# Side-chain swaps in a minibinder for the mobilisation protein MobC

The starting design was a 74-residue minibinder, modelled against the mobilisation protein MobC from Bacillota.

Target: MENRTEKITFRVTPSELKIIENKAKESNIKVSEYVRQSSLGKDIIVIRDLEELVKEVNAIGRNLNQLAILCHQGKITCLKLDYVENKLDKVWQSLNLLVIKTKRKRN

Starting binder: MPDPDDDDRYDSDNFREEAEIAYEVLLQILRRRGENPPISVILLALLEIVEFMLELADEAEEERRRERRRRRRR

Backbone model:
């Protein structure tokens, strides 16, 4: 069993502090213990990875527009294109939820 | 590059290049974050989409070649 010998220090805004204090109070533990347990037990979504995903989904969307040209020319069936469009839309919905969750707007 | 129809705007070489770049970027992110289920599910779905789009492009290219053969036999 290791002793706690290390210290982490960081700054938060006043509204962030209020949110953190309320969450620790709901759990009936100290703020420092709440932050420690949350950090050790939760996955953290990296904002850079989300930004890369948004960029690639936009690029895929542009490529999908090129496939619409093929559908208009009769080179591919529009039903197959509709399938891809529906899958991409579902991916957009999931990605937008992750982006909103990750922005951490404190209200 | 002489393009007789600007309204067509389909560029097979550019489409494949961009799709393959997207595929590689998605694989790199997946290798970094494959253990994060919300991210990995999205990445796998996007990889599937890119693969299917490349298959559609291949089908279109094959249809174009068959159409040229039919015209030569007239």
């Amino acid at each position: 069993m290791e002793n706690r010998t290390e210290k982490i220090t960081f700054r938060v805004t006043p509204s962030e502090l209020k949110i953190i204090e309320n969450k620790a109070k709901e759990s009936n533990i100290k703020v420092s213990e709440y932050v420690r347990q949350s950090s050790l037990g939760k996955d953290i979504i990296v904002i850079r990875d989300l930004e890369e995903l948004v960029k690639e989904v936009n690029a895929i969307g542009r490529n999908l527009n090129q496939l619409a040209i093929l559908c208009h020319q009769g080179k591919i069936t529009c039903l197959k294109l509709d399938y891809v469009e529906n899958k991409l839309d579902k991916v957009w919905q999931s990605l937008n939820l992750l982006v909103i969750k990750t922005k951490r707007k404190r209200n | 590059m002489p393009d007789p129809d600007d309204d067509d705007r389909y560029d097979s070489d550019n489409f494949r290049e961009e799709a393959e770049i997207a595929y590689e970027v998605l694989l790199q992110i997946l290798r970094r974050r494959g253990e994060n289920p919300p991210i990995s599910v999205i990445l796998l779905a996007l990889l599937e989409i890119v693969e299917f789009m490349l298959e559609l492009a291949d089908e279109a290219e094959e249809e174009r070649r068959r159409e040229r053969r039919r015209r030569r036999r007239r």

The binder laid two helices along a mostly helical stretch of MobC. Its second helix set I42, L43, L46, I49, V50, M53 and L56 against a hydrophobic strip that included target L53, V57, I60, L64, L67, V84, L88, V91 and L95. Nearby, binder E48 and E59 paired with target K87 and K80. From the first helix, R32 and R33 reached target D49, while binder Y10, in a loop, rested on target Q66 and L70.

Every complex here was modelled and every binding outcome predicted, with nothing measured. Each variant was built on the incumbent, the best design up to that point, and swaps always name binder residues.

## V50T

Predicted binding by the V50T variant trailed the starting design's by a wide margin. V50 had sat against target I60, and with threonine the complex could not be modelled reliably. The two side chains have nearly the same shape, so the likely cost was a hydroxyl in a greasy spot.

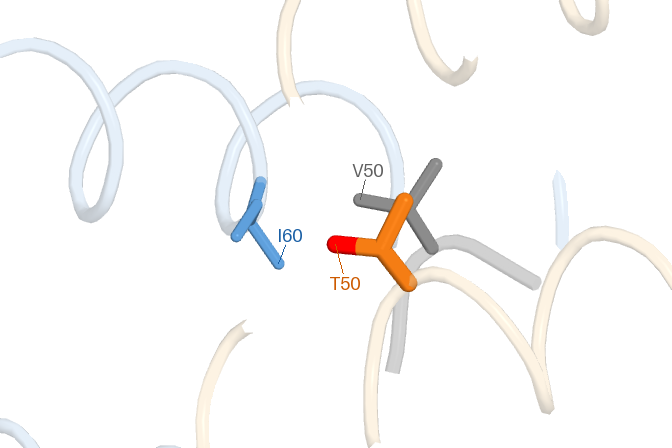
V50T beside target I60, with the old side chain gray, the new one orange and target residues blue. Dashes in these pictures mark polar contacts in a single prediction; a bond that most other predictions lack is treated as absent in the text.

## E67Q

The E67Q variant's computed affinity was lower than the incumbent's. Binder E67 had no lasting contact with MobC, yet the glutamine version found no dependable binding position. Contacts don't explain this, though the lost charge may have mattered in the arginine-rich end of the helix.

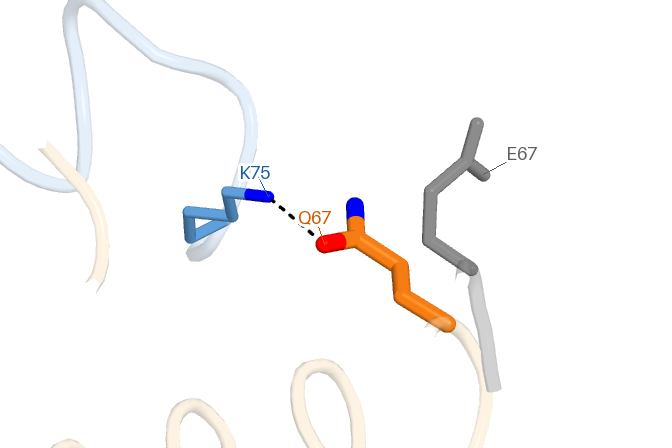
E67Q with target K75.

## F52W

Modelled binding after F52W was on par with the incumbent's, and F52 stayed. Tryptophan kept phenylalanine's contacts with target K80 and V84 and added Y83. Extra aromatic surface apparently fitted here but bought nothing.

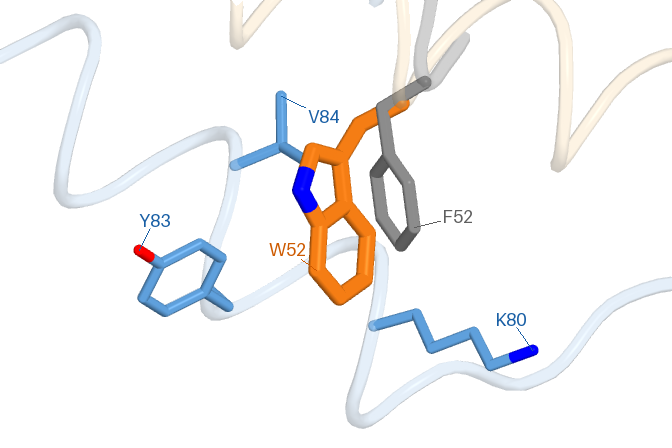
F52W with target K80, Y83 and V84.

## P37R

With P37R applied, predicted binding was enhanced, and this became the incumbent. Proline and arginine alike only grazed target D43. Elsewhere, binder D8 met target I69 and binder R33 paired with target E26, while I29 and I42 lost contact with target E52 and S94. A positive charge near an aspartate might help, but no salt bridge appeared there, so the cause was unclear.

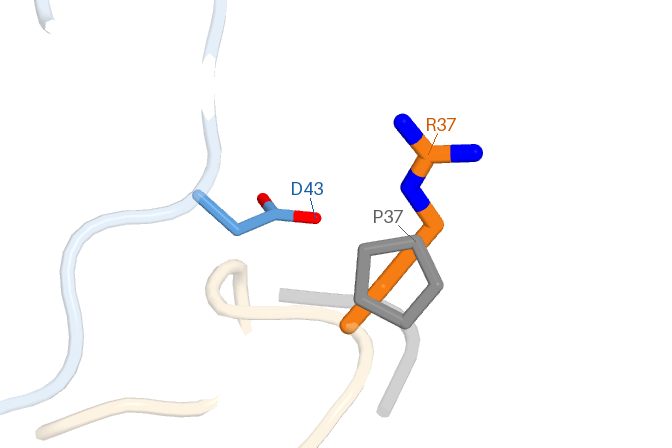
P37R near target D43.

## E18R

With E18R, binding was predicted to be much weaker than the incumbent's. Binder E18 had only brushed target N63, and the arginine variant's placement was uncertain. So light a contact explains little, although repulsion from nearby target R62 is plausible.

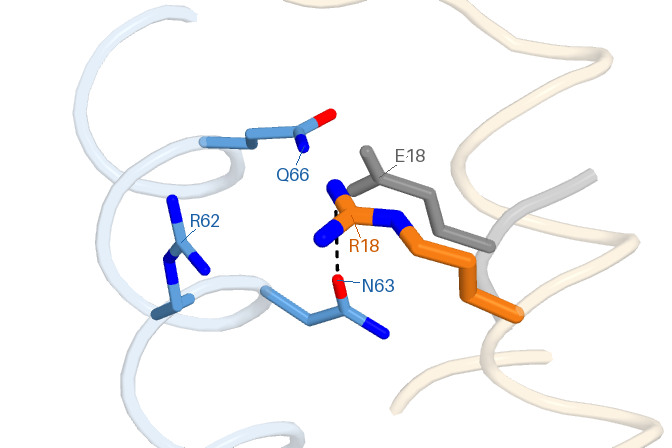
E18R with target R62, N63 and Q66.

## A60I

Grafting A60I onto the incumbent greatly loosened its predicted grip. Binder A60 had nestled against target L70 and K75, and isoleucine left no trustworthy model of the complex. A methyl group lets a helix approach closely, and the branched side chain probably needed more room than there was.

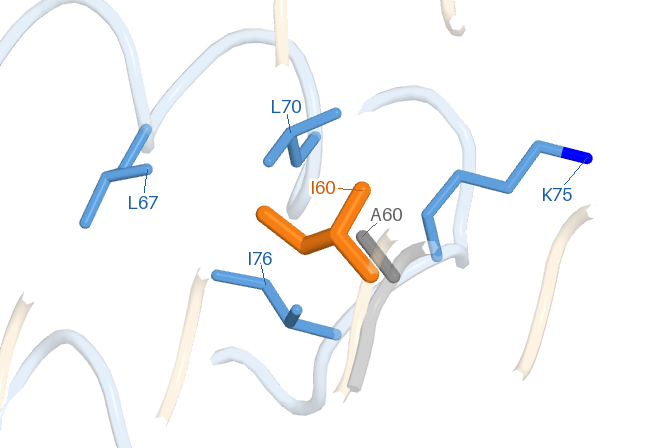
A60I laid onto the earlier design's pose, with target L67, L70, K75 and I76.

## Y10V

Predicted binding by the Y10V variant fell far behind the incumbent's. Tyrosine had covered target Q66, I69 and L70, whereas valine held no stable contact. Binder L56 and E59 also let go of target K80, despite gains elsewhere. Valine was probably too short to anchor the loop.

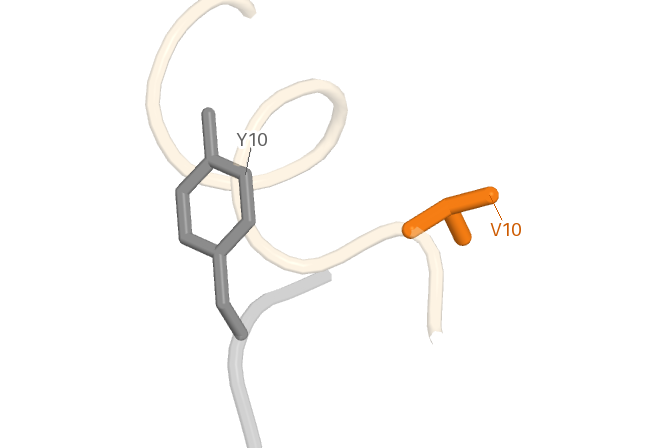
Y10V, with the old binder laid onto the new pose and no target residue close enough to draw.

## D8M+M53L+L56I

This variant's computed affinity was far below the incumbent's, and its binding position was unresolved. Binder D8 had touched target I69, M53 had lain among target I60, N63, L64 and L67, and L56 had met target L67, I76 and K80. All the replacements were hydrophobic, so altered shape in the core is a reasonable suspect, but no single swap can be blamed.

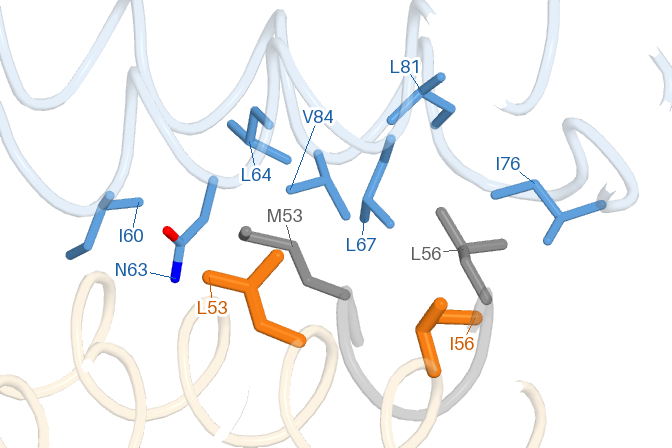
M53L and L56I among target I60, N63, L64, L67, I76, L81 and V84.

## E35Y

Modelled binding after E35Y was worse than the incumbent's. The loop glutamate had skimmed target D43, and tyrosine found no steady partner. Binder P38 and I39 lost target I45 and L53, while I29 gained target D49 and E52. The ring may have shifted this end of the binder without adding a hold of its own.

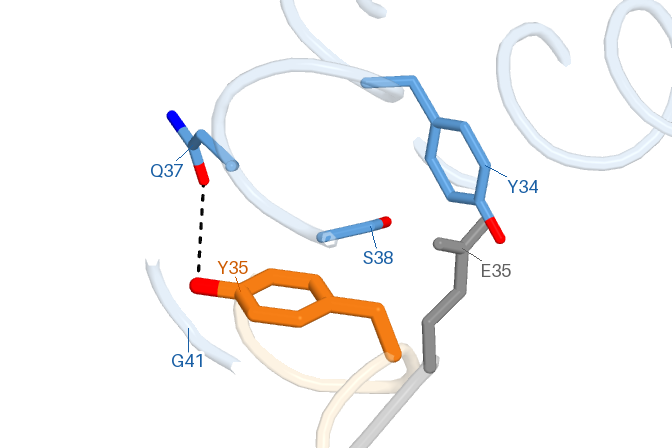
E35Y, with the old binder laid onto the new pose, near target Y34, Q37, S38 and G41.

## Y10L

With Y10L applied, predicted binding was sharply reduced. Leucine kept target L70 but lost Q66 and I69. Binder E59 traded its salt bridge with target K80 for a hydrogen bond to the T77 backbone, and binder A60 left target L70. As with valine, an aliphatic side chain seemed a poor substitute for the broad tyrosine ring.

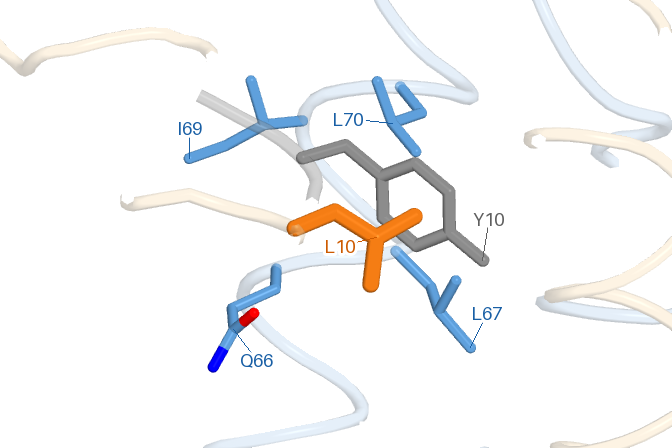
Y10L with target Q66, L67, I69 and L70.

## L46H

With L46H, computed binding came out far weaker than the incumbent's. Leucine had been tucked against target V57, I60 and V91, and the histidine variant could not be placed with confidence. Burying a polar ring among side chains that offer no hydrogen bonds was probably costly.

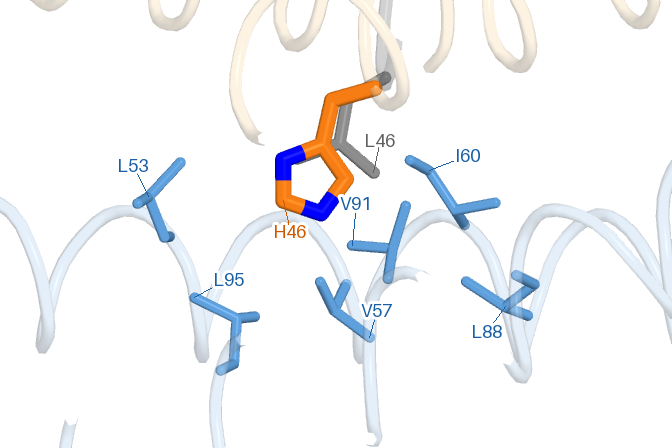
L46H among target L53, V57, I60, L88, V91 and L95.

## L43I+F52P+E59P

Adding L43I+F52P+E59P to the incumbent loosened its predicted grip severely. Binder L43 had contacted target L53, F52 had contacted target V84, and E59 had paired with target K80. No reliable complex remained. Prolines inside a helix break its backbone hydrogen bonding, making them the likely culprits, although the swaps weren't separated.

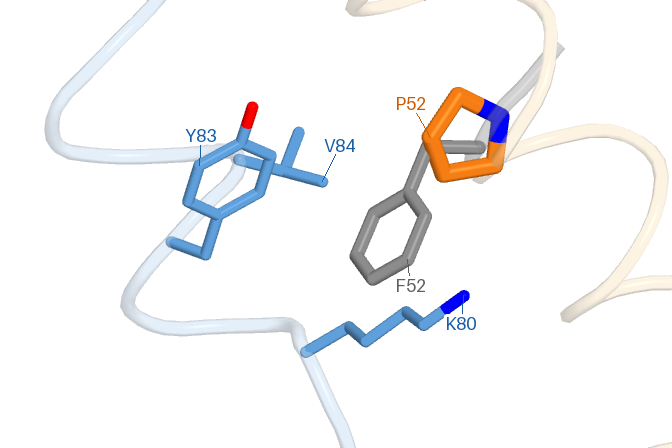
F52P with target K80, Y83 and V84.

## L46V+E48A+E63N

Predicted binding by this variant lagged far behind the incumbent's. V46 on the binder still reached target V57 and V91 but lost I60. A48 gave up the salt bridge to target K87, while binder N63 hydrogen-bonded to the backbone of target K75, a residue the glutamate had leaned on. An underfilled core is a plausible reason, though the swaps came together.

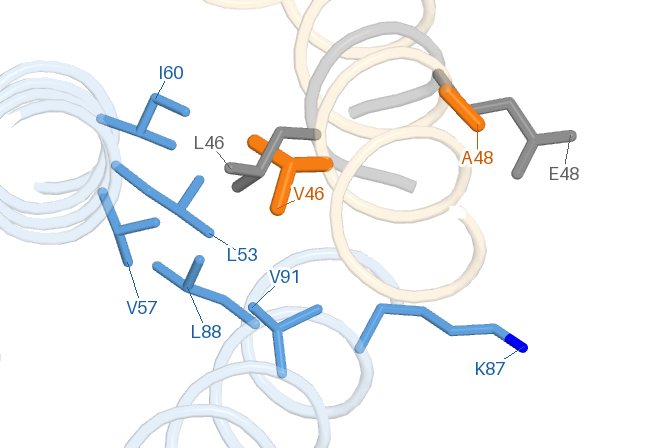
L46V and E48A with target L53, V57, I60, K87, L88 and V91.

## D8Q+Y10A+M53F

The computed affinity of D8Q+Y10A+M53F was much lower than the incumbent's, with no credible binding position. Alanine removed the ring that had covered target Q66, I69 and L70, next to binder D8's contact with I69. Phenylalanine put a rigid ring where methionine had threaded between target I60, N63, L64 and L67. The earlier Y10 results suggest that losing the tyrosine could suffice, leaving M53F's share unknown.

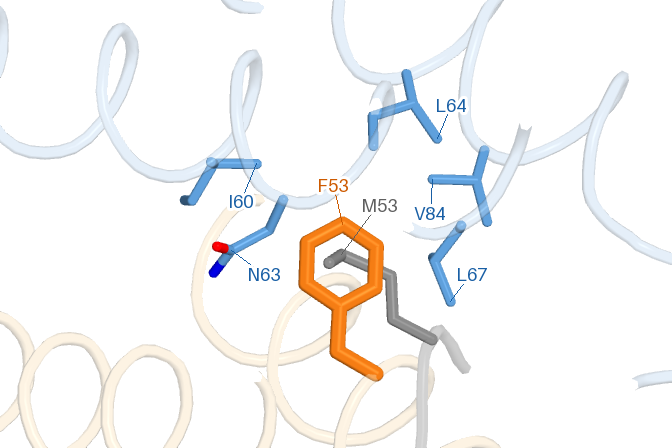
M53F among target I60, N63, L64, L67 and V84.

## I29L+R33N+E63K

Modelled binding after I29L+R33N+E63K was better than the incumbent's, and all three swaps were carried forward with P37R. Binder I29 had hardly reached target E52, whereas leucine settled against target D49 and L53. N33 replaced arginine's salt bridges to target E26 and D49 with a hydrogen bond to D49. Binder K63 kept the contact with target K75 and added a hydrogen bond to the backbone of G74.

Closer packing at one end and a backbone bond at the other could both have helped, but the credit belongs to the set. Binder D8's contact with target I69 vanished, so it was evidently dispensable.

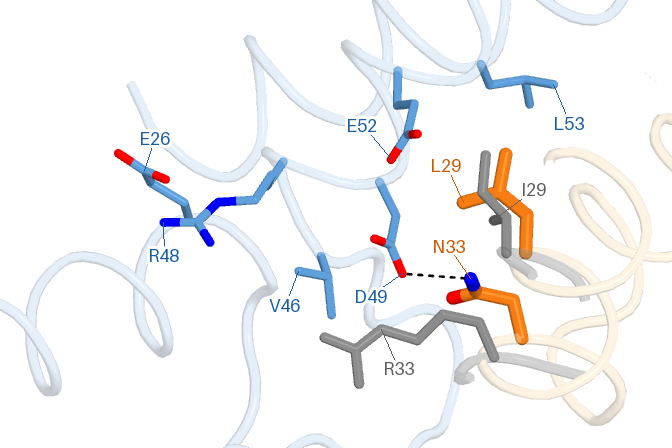
R33N and I29L with target E26, V46, R48, D49, E52 and L53.

## E48D

With E48D applied, predicted binding was maintained, and the incumbent stayed. Glutamate had lain along target K87 and formed a salt bridge with it, while the shorter aspartate made no persistent contact. That pairing apparently contributed little, as is common for exposed salt bridges.

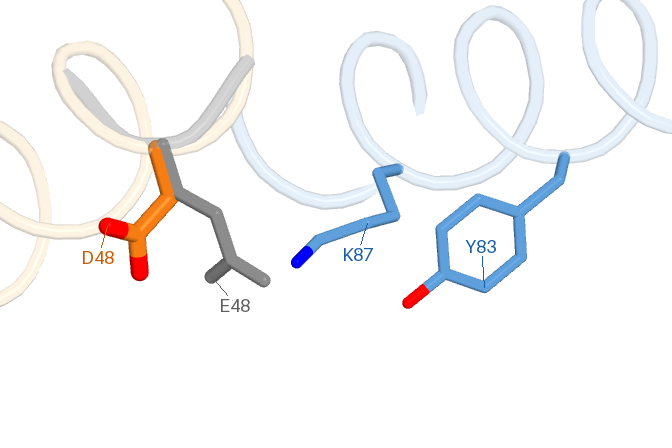
E48D with target Y83 and K87.

## L46M

With L46M, computed binding came out weaker than the incumbent's. Methionine retained target V57, I60 and V91 and also reached L88, and binder R37 gained a backbone hydrogen bond to target D43. The added contacts don't account for the decline. Perhaps leucine's compact branch filled the pocket better than a longer, more flexible chain.

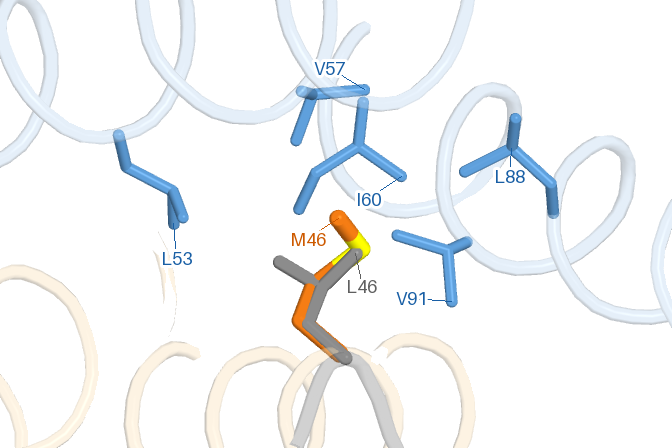
L46M among target L53, V57, I60, L88 and V91.

## E48I

Grafting E48I onto the incumbent left its predicted grip about unchanged, so E48 was retained. Isoleucine dropped the link to target K87 and picked up nothing durable. Together with E48D, this suggested a tolerant edge position, and made E48A an unlikely main cause of the earlier combined loss.

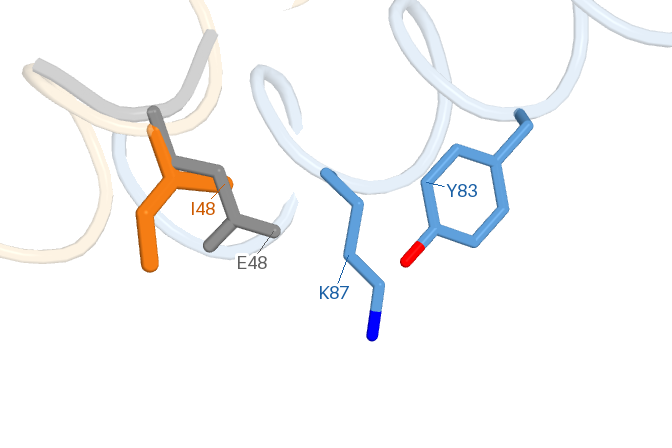
E48I with target Y83 and K87.

## F52D

Predicted binding by the F52D variant surpassed the incumbent's, and the swap was kept. Phenylalanine had rested on target K80, Y83 and V84. Aspartate held on to V84 and formed a salt bridge with target K87, which binder E48 stopped lying against but still paired with. Since tryptophan had added nothing earlier, this lysine-flanked rim seemed to reward complementary charge more than aromatic bulk.

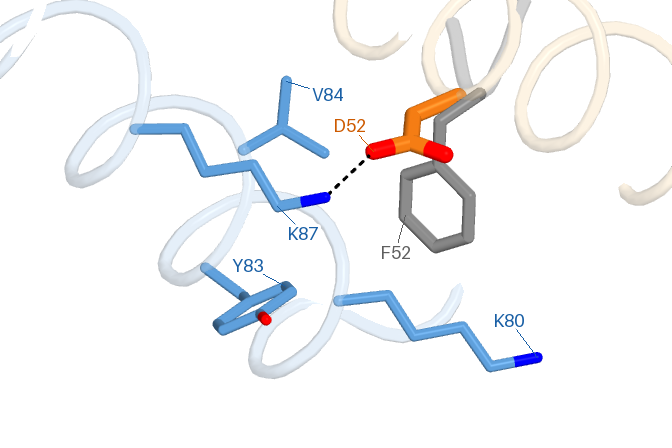
F52D with target K80, Y83, V84 and K87.

## The resulting design

The best design overall carried I29L+R33N+P37R+F52D+E63K. It was predicted to bind far better than the start, with a confidently modelled interface.

Final binder: MPDPDDDDRYDSDNFREEAEIAYEVLLQLLRRNGENRPISVILLALLEIVEDMLELADEAEEKRRRERRRRRRR

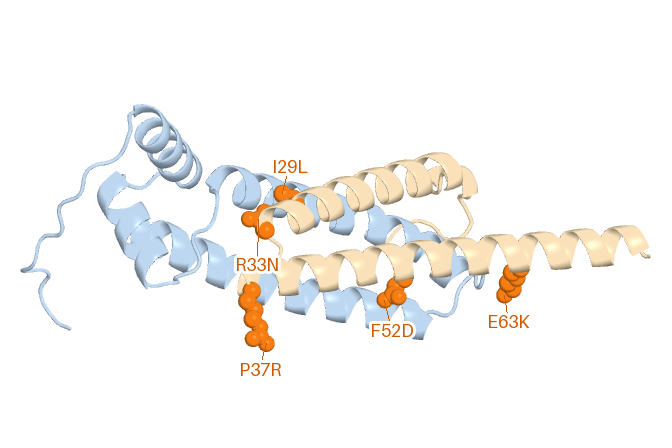
The whole final complex, with the target pale blue, the binder pale orange and the changed side chains as orange spheres.

## What MobC wants from a binder

The predictions favored a closely fitted hydrophobic face on the binder's second helix. That meant leucine at 46 against target V57 and V91, valine at 50 against target I60, and a small alanine at 60 beside target L70 and K75. Binder I42, I49, M53 and L56 completed the face, although none was swapped alone. In the loop, binder position 10 preferred tyrosine, lying on target L70, to smaller aliphatic side chains.

The predicted gains came around that core. They favored aspartate at binder 52 facing target K87, arginine at 37, and, as a set, L29 and N33 near target D49 with K63 at the target G74 backbone. Binder R32 kept its salt bridges to target D49 and E52, and binder E59 its bridge to target K80, while position 48 was forgiving.

The models argued against polar side chains at binder 46 or 50, a resized side chain at 46, bulk at 60, and probably prolines in the middle of the helix. They also disfavored E18R, E35Y and E67Q, so a residue with little target contact was not automatically free to change.